The surface covered by the binder belongs to a cold shock CspA family protein from Nocardia puris. It is a patch of β-strands carrying aromatic and aliphatic side chains, with polar and charged residues in the strands and adjoining loops. The binder is a helical miniprotein of 91 residues.

Target sequence: MQAEHTLTPDTEERCGVVVWFNAETGWGIVEDGDLRAIVRRDGLDLTRLRRGTTLQTGQRIAFRVRLRGSDFEAHAVADPDRRQSE

Starting binder: DPELKREIAELKRLFDRLERLVEEALRNANAERKELYKERITEAYERFVKLARKLLPRLRRRGKDTSFLEKRWRGATAMYEFIMKKLEELQ

Predicted complex (target, then binder):
């Protein structure tokens, strides 16, 4: 039996919020319900984010979760609202 | 209202101090230092929360928007819970 409780598949996109992000150090925390993950600058999808390489506290986002080392980390972070592409 | 503005500025300073300590802990903590960081971060978090608890009803009584305080409070709590878990994992 596999340890399936760790299955938040990389293909499953979640919606959550930025808890905190420091643009100078390039890292922060995002959450979706009880899930909390580190976000780093290299996890931002710059083609899908209006504000480029920064995130703001309370900003709604879409993201995926991957395992990096022993920690879960957010990646493919993007704006969830398609109206923002205008 | 200058007293309320001063307290809001202090709330922001306390949040920034908490943030700085969390960043410092992520870079510098190890098993030897973990209890020191736990104590410093807990103190910073509690000072932030104490002021937030005083400010929230004062803002409500004056009909002021409270969303910025609530968002900062949520952020402070999430930072606190995250770093305490990380520090606890140190061997």
């Amino acid at each position: 039996m596999q340890a399936e409780h760790t299955l938040t598949p990389d293909t499953e996109e979640r919606c959550g919020v930025v808890v905190w992000f420091n643009a100078e150090t390039g890292w922060g925390i995002v959450e979706d319900g009880d899930l909390r993950a580190i976000v780093r600058r290299d996890g931002l999808d710059l083609t899908r984010l209006r504000r480029g390489t920064t995130l703001q506290t309370g900003q709604r986002i879409a993201f995926r979760v991957r395992l990096r080392g022993s920690d879960f980390e957010a990646h493919a972070v993007a704006d969830p609202d398609r109206r923002q592409s205008e | 209202d200058p007293e309320l503005k001063r307290e809001i500025a202090e709330l922001k300073r306390l949040f920034d101090r908490l943030e700085r300590l969390v960043e410092e802990a992520l870079r510098n903590a190890n098993a030897e230092r973990k209890e020191l960081y736990k104590e410093r971060i807990t103190e910073a978090y509690e000072r932030f929360v104490k002021l937030a608890r005083k400010l929230l009803p004062r803002l409500r009584r004056r009909g002021k928007d409270t969303s910025f305080l609530e968002k900062r409070w949520r952020g402070a709590t999430a930072m606190y819970e995250f770093i305490m878990k990380k520090l606890e994992e140190l061997q």

On the target's strands lie the hydrophobic V19, W20, W27, I29 and I38, along with N22, R36 and D71. Its loops contribute E24, T25, T57 and S70. All structures and effects on binding here are computed estimates, and none has been tested by experiment.

Each mutant is made from, and compared with, the template, meaning the best design so far. Mutations are always in the binder, and target residues are marked as such.

## Mutant 1: V22F, A78E, F82L

On this prediction, V22F in helix 1, with A78E and F82L in helix 3, would make binding weaker. The mutations add an aromatic ring to one helix, remove one from the other and introduce a negative charge. Neither the starting design nor the mutant can be placed reliably on the target, so contacts cannot explain the loss.

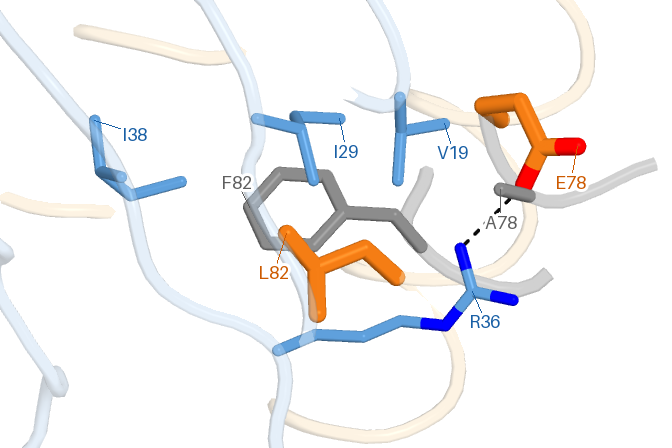
F82L and A78E beside target V19, I29, R36 and I38, with old side chains gray, new ones orange and target residues blue. In every panel, a dashed line is a polar contact in that particular model; only those that persist from model to model count as bonds in the text.

## Mutant 2: E19W, R27Q, K71V

The sequence containing E19W, R27Q and K71V is predicted to bind more loosely. Helix 1 loses two charged side chains and helix 3 loses one. The binder's placement remains uncertain, and no single mutation can be blamed.

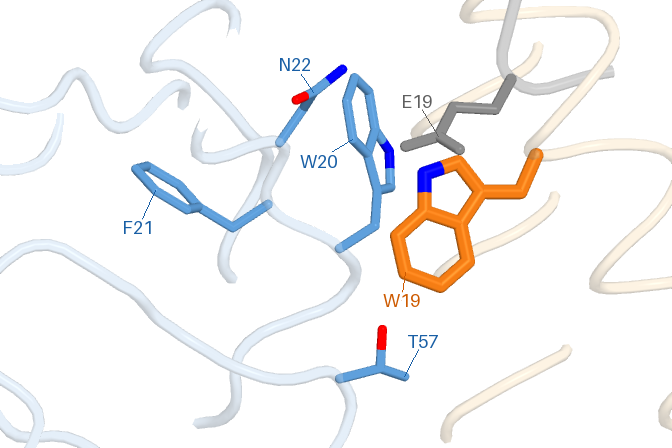
E19W with target W20, F21, N22 and T57.

## Mutant 3: E19H, E23W, L26I

Introduced into helix 1, E19H, E23W and L26I lower the predicted affinity. Rings replace two carboxylates and a leucine becomes its isomer, but there is no dependable interface from which to read a cause.

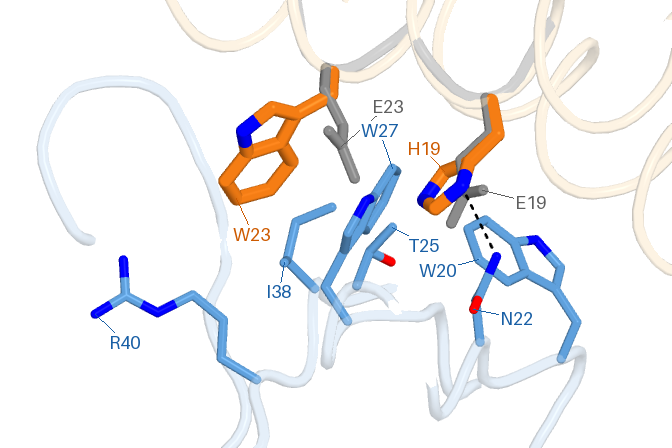
E19H and E23W near target W20, N22, T25, W27, I38 and R40, with the old binder laid onto the new pose.

## Mutant 4: K71Y, A78S, F82S

Between the template and the mutant carrying K71Y, A78S and F82S, the better predicted binder is the template. All three mutations put hydroxyl groups on helix 3. Losing the large nonpolar F82 could be costly against a hydrophobic patch, though neither model is firm enough to show this.

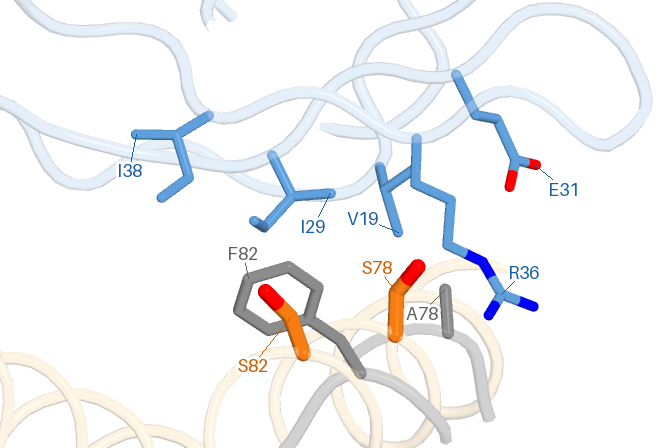
A78S and F82S with target V19, I29, E31, R36 and I38.

## Mutant 5: E24D, L26I, R74I

Under E24D, L26I and R74I, modelled binding is about the same. Shortening an acid and reshaping a leucine in helix 1, while removing a positive charge from helix 3, still yields no settled binding mode. The template is kept.

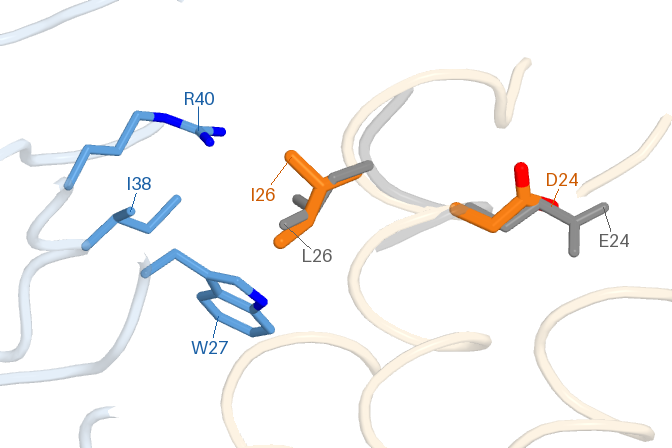
L26I and E24D near target W27, I38 and R40, with the old binder laid onto the new pose.

## Mutant 6: E19L, L26E, F82L

With E19L, L26E and F82L present, predicted binding appears diminished. An acid and a leucine trade places along helix 1, and helix 3 loses a ring. The modelled contacts are too uncertain to say which change matters.

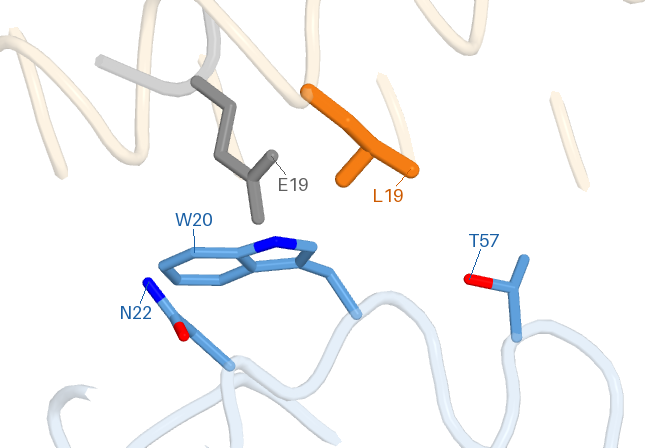
E19L with target W20, N22 and T57.

## Mutant 7: E19W

By this estimate, E19W alone would weaken binding. The mutation, seen earlier in mutant 2, is therefore unfavorable without its partners. Position 19 seems to prefer glutamate to a bulky indole, although no reliable structure shows why.

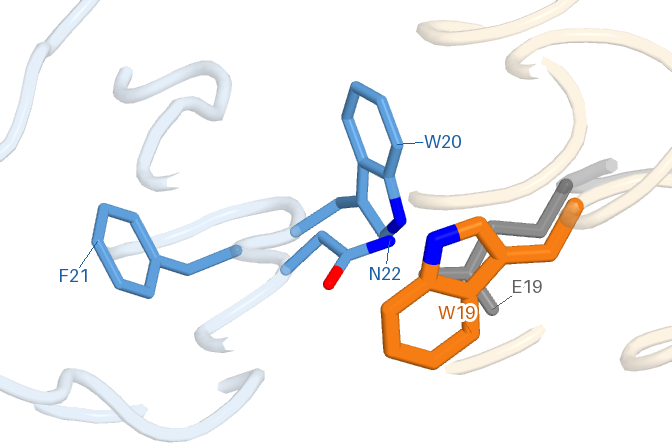
E19W with target W20, F21 and N22.

## Mutant 8: K71R, M79E, E81S

The sequence containing K71R, M79E and E81S is expected to hold the target more loosely. Helix 3 keeps its positive charge at 71, gains an acid in place of a nonpolar methionine and loses the acid at 81. With the binder's position unresolved, the cause stays open, and the starting design remains the template.

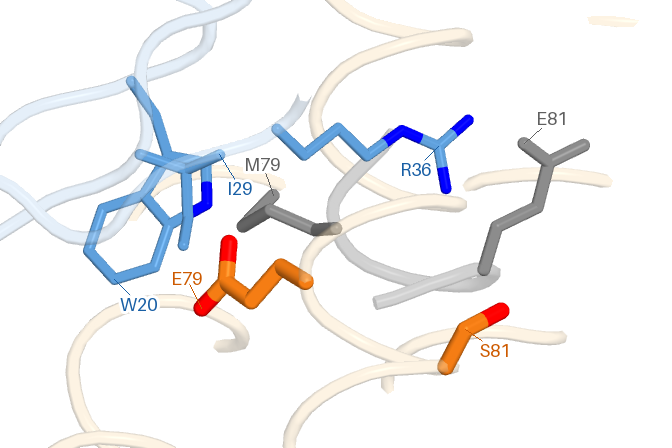
M79E and E81S with target W20, I29 and R36.

## Mutant 9: E89R

Introduced near the end of helix 3, E89R improves the predicted affinity. The binder now takes a well-defined position, in which R89 donates a hydrogen bond to the backbone of target S70. Target D71 is next door, so exchanging a negative charge for a positive one may also ease repulsion. This mutant becomes the template.

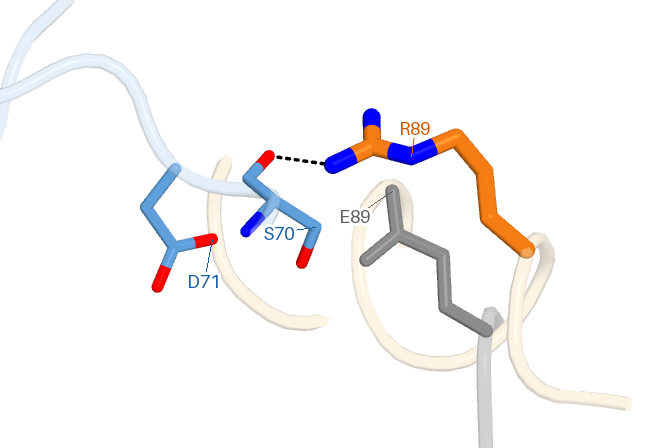
E89R with target S70 and D71.

## Mutant 10: E19Y

Of the template and its E19Y mutant, the template is by far the better predicted binder. In the template, E19 on helix 1 lies against target W20 and N22 and hydrogen-bonds to target N22 and T25. With tyrosine there, the binder loses its defined position. A compact carboxylate can accept hydrogen bonds from several directions, which a large ring with one hydroxyl probably cannot reproduce.

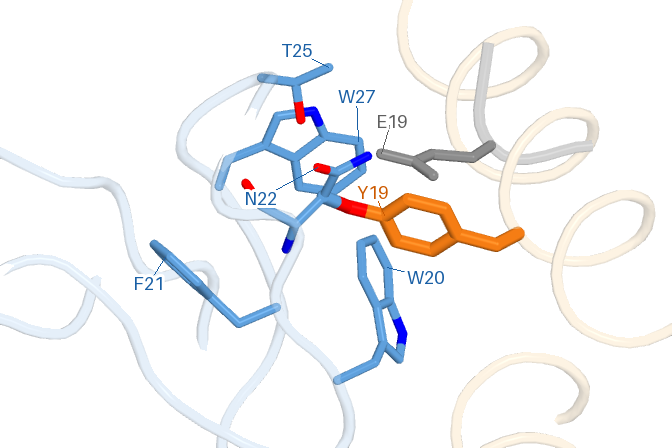
E19Y with target W20, F21, N22, T25 and W27.

## Mutant 11: E10R, L26I, V49I

Under E10R, L26I and V49I, computed binding is better. In helix 1, L26 rests against target W27, whereas I26 reaches both W27 and I38 of the target. Binder E23 also gains a hydrogen bond to target W27. Positions 10 in helix 1 and 49 in helix 2 make no consistent target contact before or after.

Isoleucine branches closer to the backbone than leucine and may fit this hydrophobic spot better. However, L26I is not isolated here, and mutants 3 and 5 contained it without a net gain. All three mutations pass into the template.

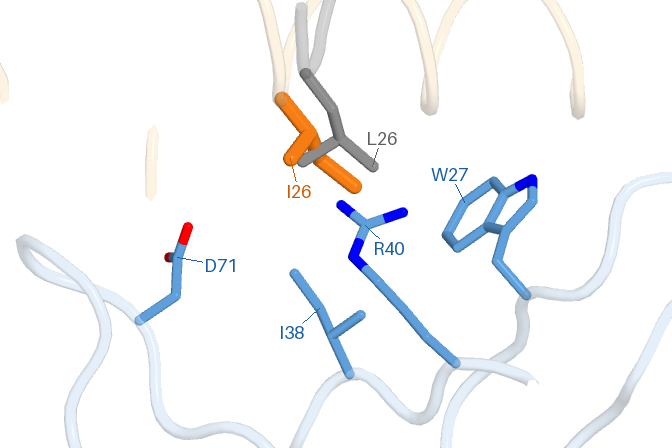
L26I with target W27, I38, R40 and D71.

## Mutant 12: E23L, K71N, R74I

In the presence of E23L, K71N and R74I, predicted binding appears greatly enhanced. L23 gives up the glutamate's hydrogen bond to target W27 but still sits against its ring. On helix 3, N71 hydrogen-bonds to target T57, which K71 only leaned on. R74 merely grazed target V19, while I74 settles against target T57.

The rest of the interface adjusts. Binder K12 gains a salt bridge to target E24, and binder F15 meets target W20. Binder E19 shifts its packing from target W20 and N22 to target T25, and binder A78 loses close contact with target V19.

Each mutation removes a charge, which plausibly lowers the cost of shedding water at the interface. The credit belongs to the set, which is carried forward.

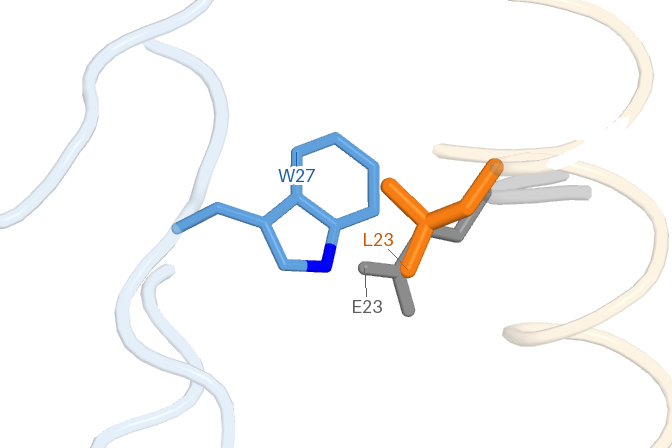
E23L with target W27.

## Mutant 13: E19N, L23M, A78M

On this prediction, E19N, L23M and A78M would make binding much weaker. The template's E19 hydrogen-bonds to target N22, T25 and W27, its L23 lies on target W27, and its A78 just brushes target V19, I29 and R36. The mutant cannot be positioned reliably. Asparagine, shorter and neutral, may fail to sustain the hydrogen bonds, and methionine at 78 may crowd the target.

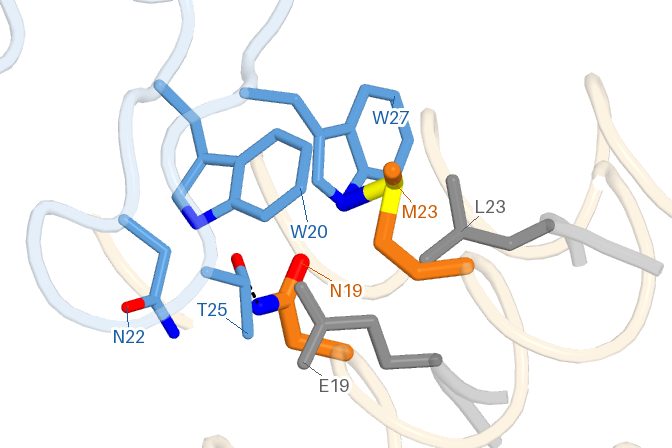
E19N and L23M with target W20, N22, T25 and W27.

## Mutant 14: E19F, I26T, I74T

The sequence containing E19F, I26T and I74T is predicted to bind far more loosely. It has no dependable placement, so any explanation rests on the template's contacts. Phenylalanine cannot make the hydrogen bonds of E19. Threonine keeps isoleucine's branching but offers less nonpolar surface, both at 26, against target W27 and I38, and at 74, against target T57. Any of these could contribute.

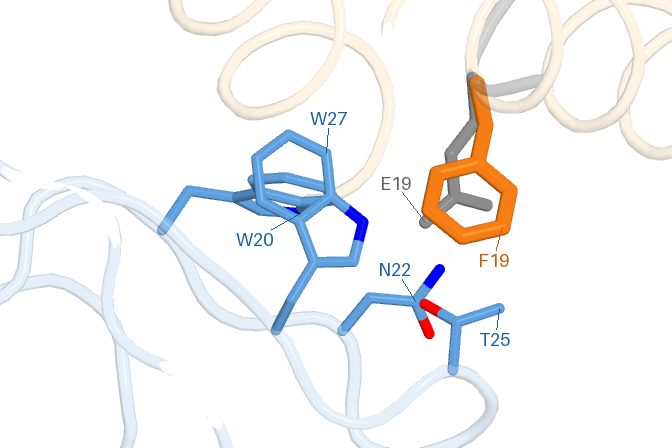
E19F near target W20, N22, T25 and W27, with the mutant laid onto the earlier design's pose.

## Mutant 15: R10E

Introduced into the template, R10E leaves the predicted affinity about the same. Neither side chain engages the target consistently from this helix 1 position. The reversal suggests that E10R contributed little to mutant 11. The template keeps R10.

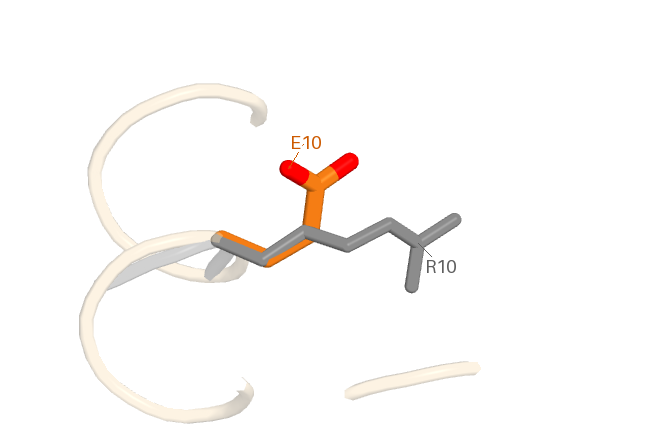
R10E, with no target residue close enough to be drawn.

## Mutant 16: F15V, V22M, L23M

Between the template and the mutant carrying F15V, V22M and L23M, the template is much the better predicted binder. In its helix 1, F15 covers target W20, while L23 presses on target W27 and V22 only skims it. The mutant has no settled binding mode. Valine may be too small to replace the ring, and flexible methionines may fit the tryptophan poorly. L23M also occurs in mutant 13, but never alone, so its own effect is unknown.

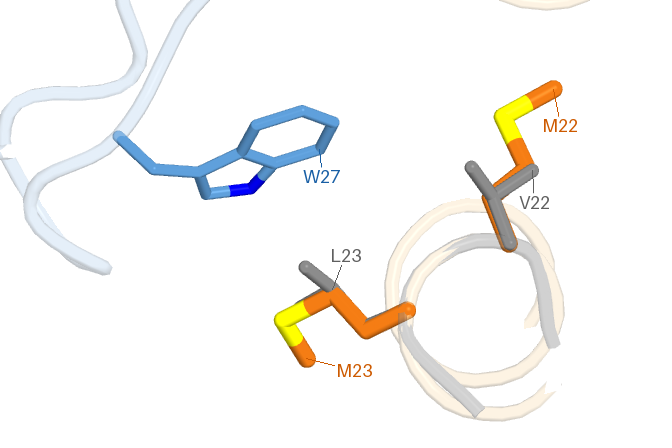
L23M and V22M near target W27, with the mutant laid onto the earlier design's pose.

## The resulting design

The best design is mutant 12, which carries E10R, E23L, L26I, V49I, K71N, R74I and E89R. It is predicted to bind far better than the start, through a confidently modelled interface.

Final binder: DPELKREIARLKRLFDRLERLVLEAIRNANAERKELYKERITEAYERFIKLARKLLPRLRRRGKDTSFLENRWIGATAMYEFIMKKLERLQ

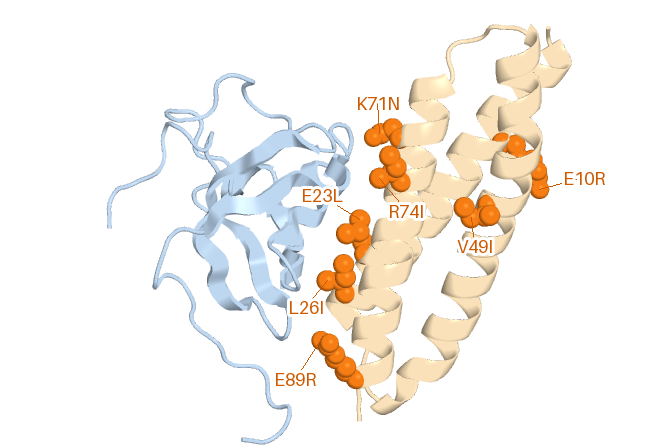
The whole final complex, with the target pale blue, the binder pale orange and side chains that differ from the start as orange spheres.

The predictions favor nonpolar cover for the target's hydrophobic strands, supplied by helices 1 and 3. Binder F15 and M79 meet target W20, and binder L23, I26 and M79 meet target W27. Binder I26 and F82 share target I38, with F82 also reaching target I29. Support for these side chains comes from modelled contacts and grouped mutations, so their individual worth is uncertain.

Around this core, the predictions favor matched polar partners. The best supported is glutamate at 19, hydrogen-bonded to target N22, T25 and W27. Asparagine at 71 and isoleucine at 74 engage target T57, while binder K12, E81 and K86 form salt bridges with target E24, R36 and D71, respectively. Arginine is favored over glutamate at 89, although in the final model it is binder K86 that hydrogen-bonds to target S70. Binder D16 lies near the like-charged target E24, a possible liability that no mutant tests.

The predictions argue most clearly against replacing E19, since every mutant that does so fares worse. More tentatively, they argue against shrinking the nonpolar side chains at 15, 26, 74 and 82, enlarging those at 22 and 78, or placing an acid at 26 or 79, where the binder meets the target's tryptophans.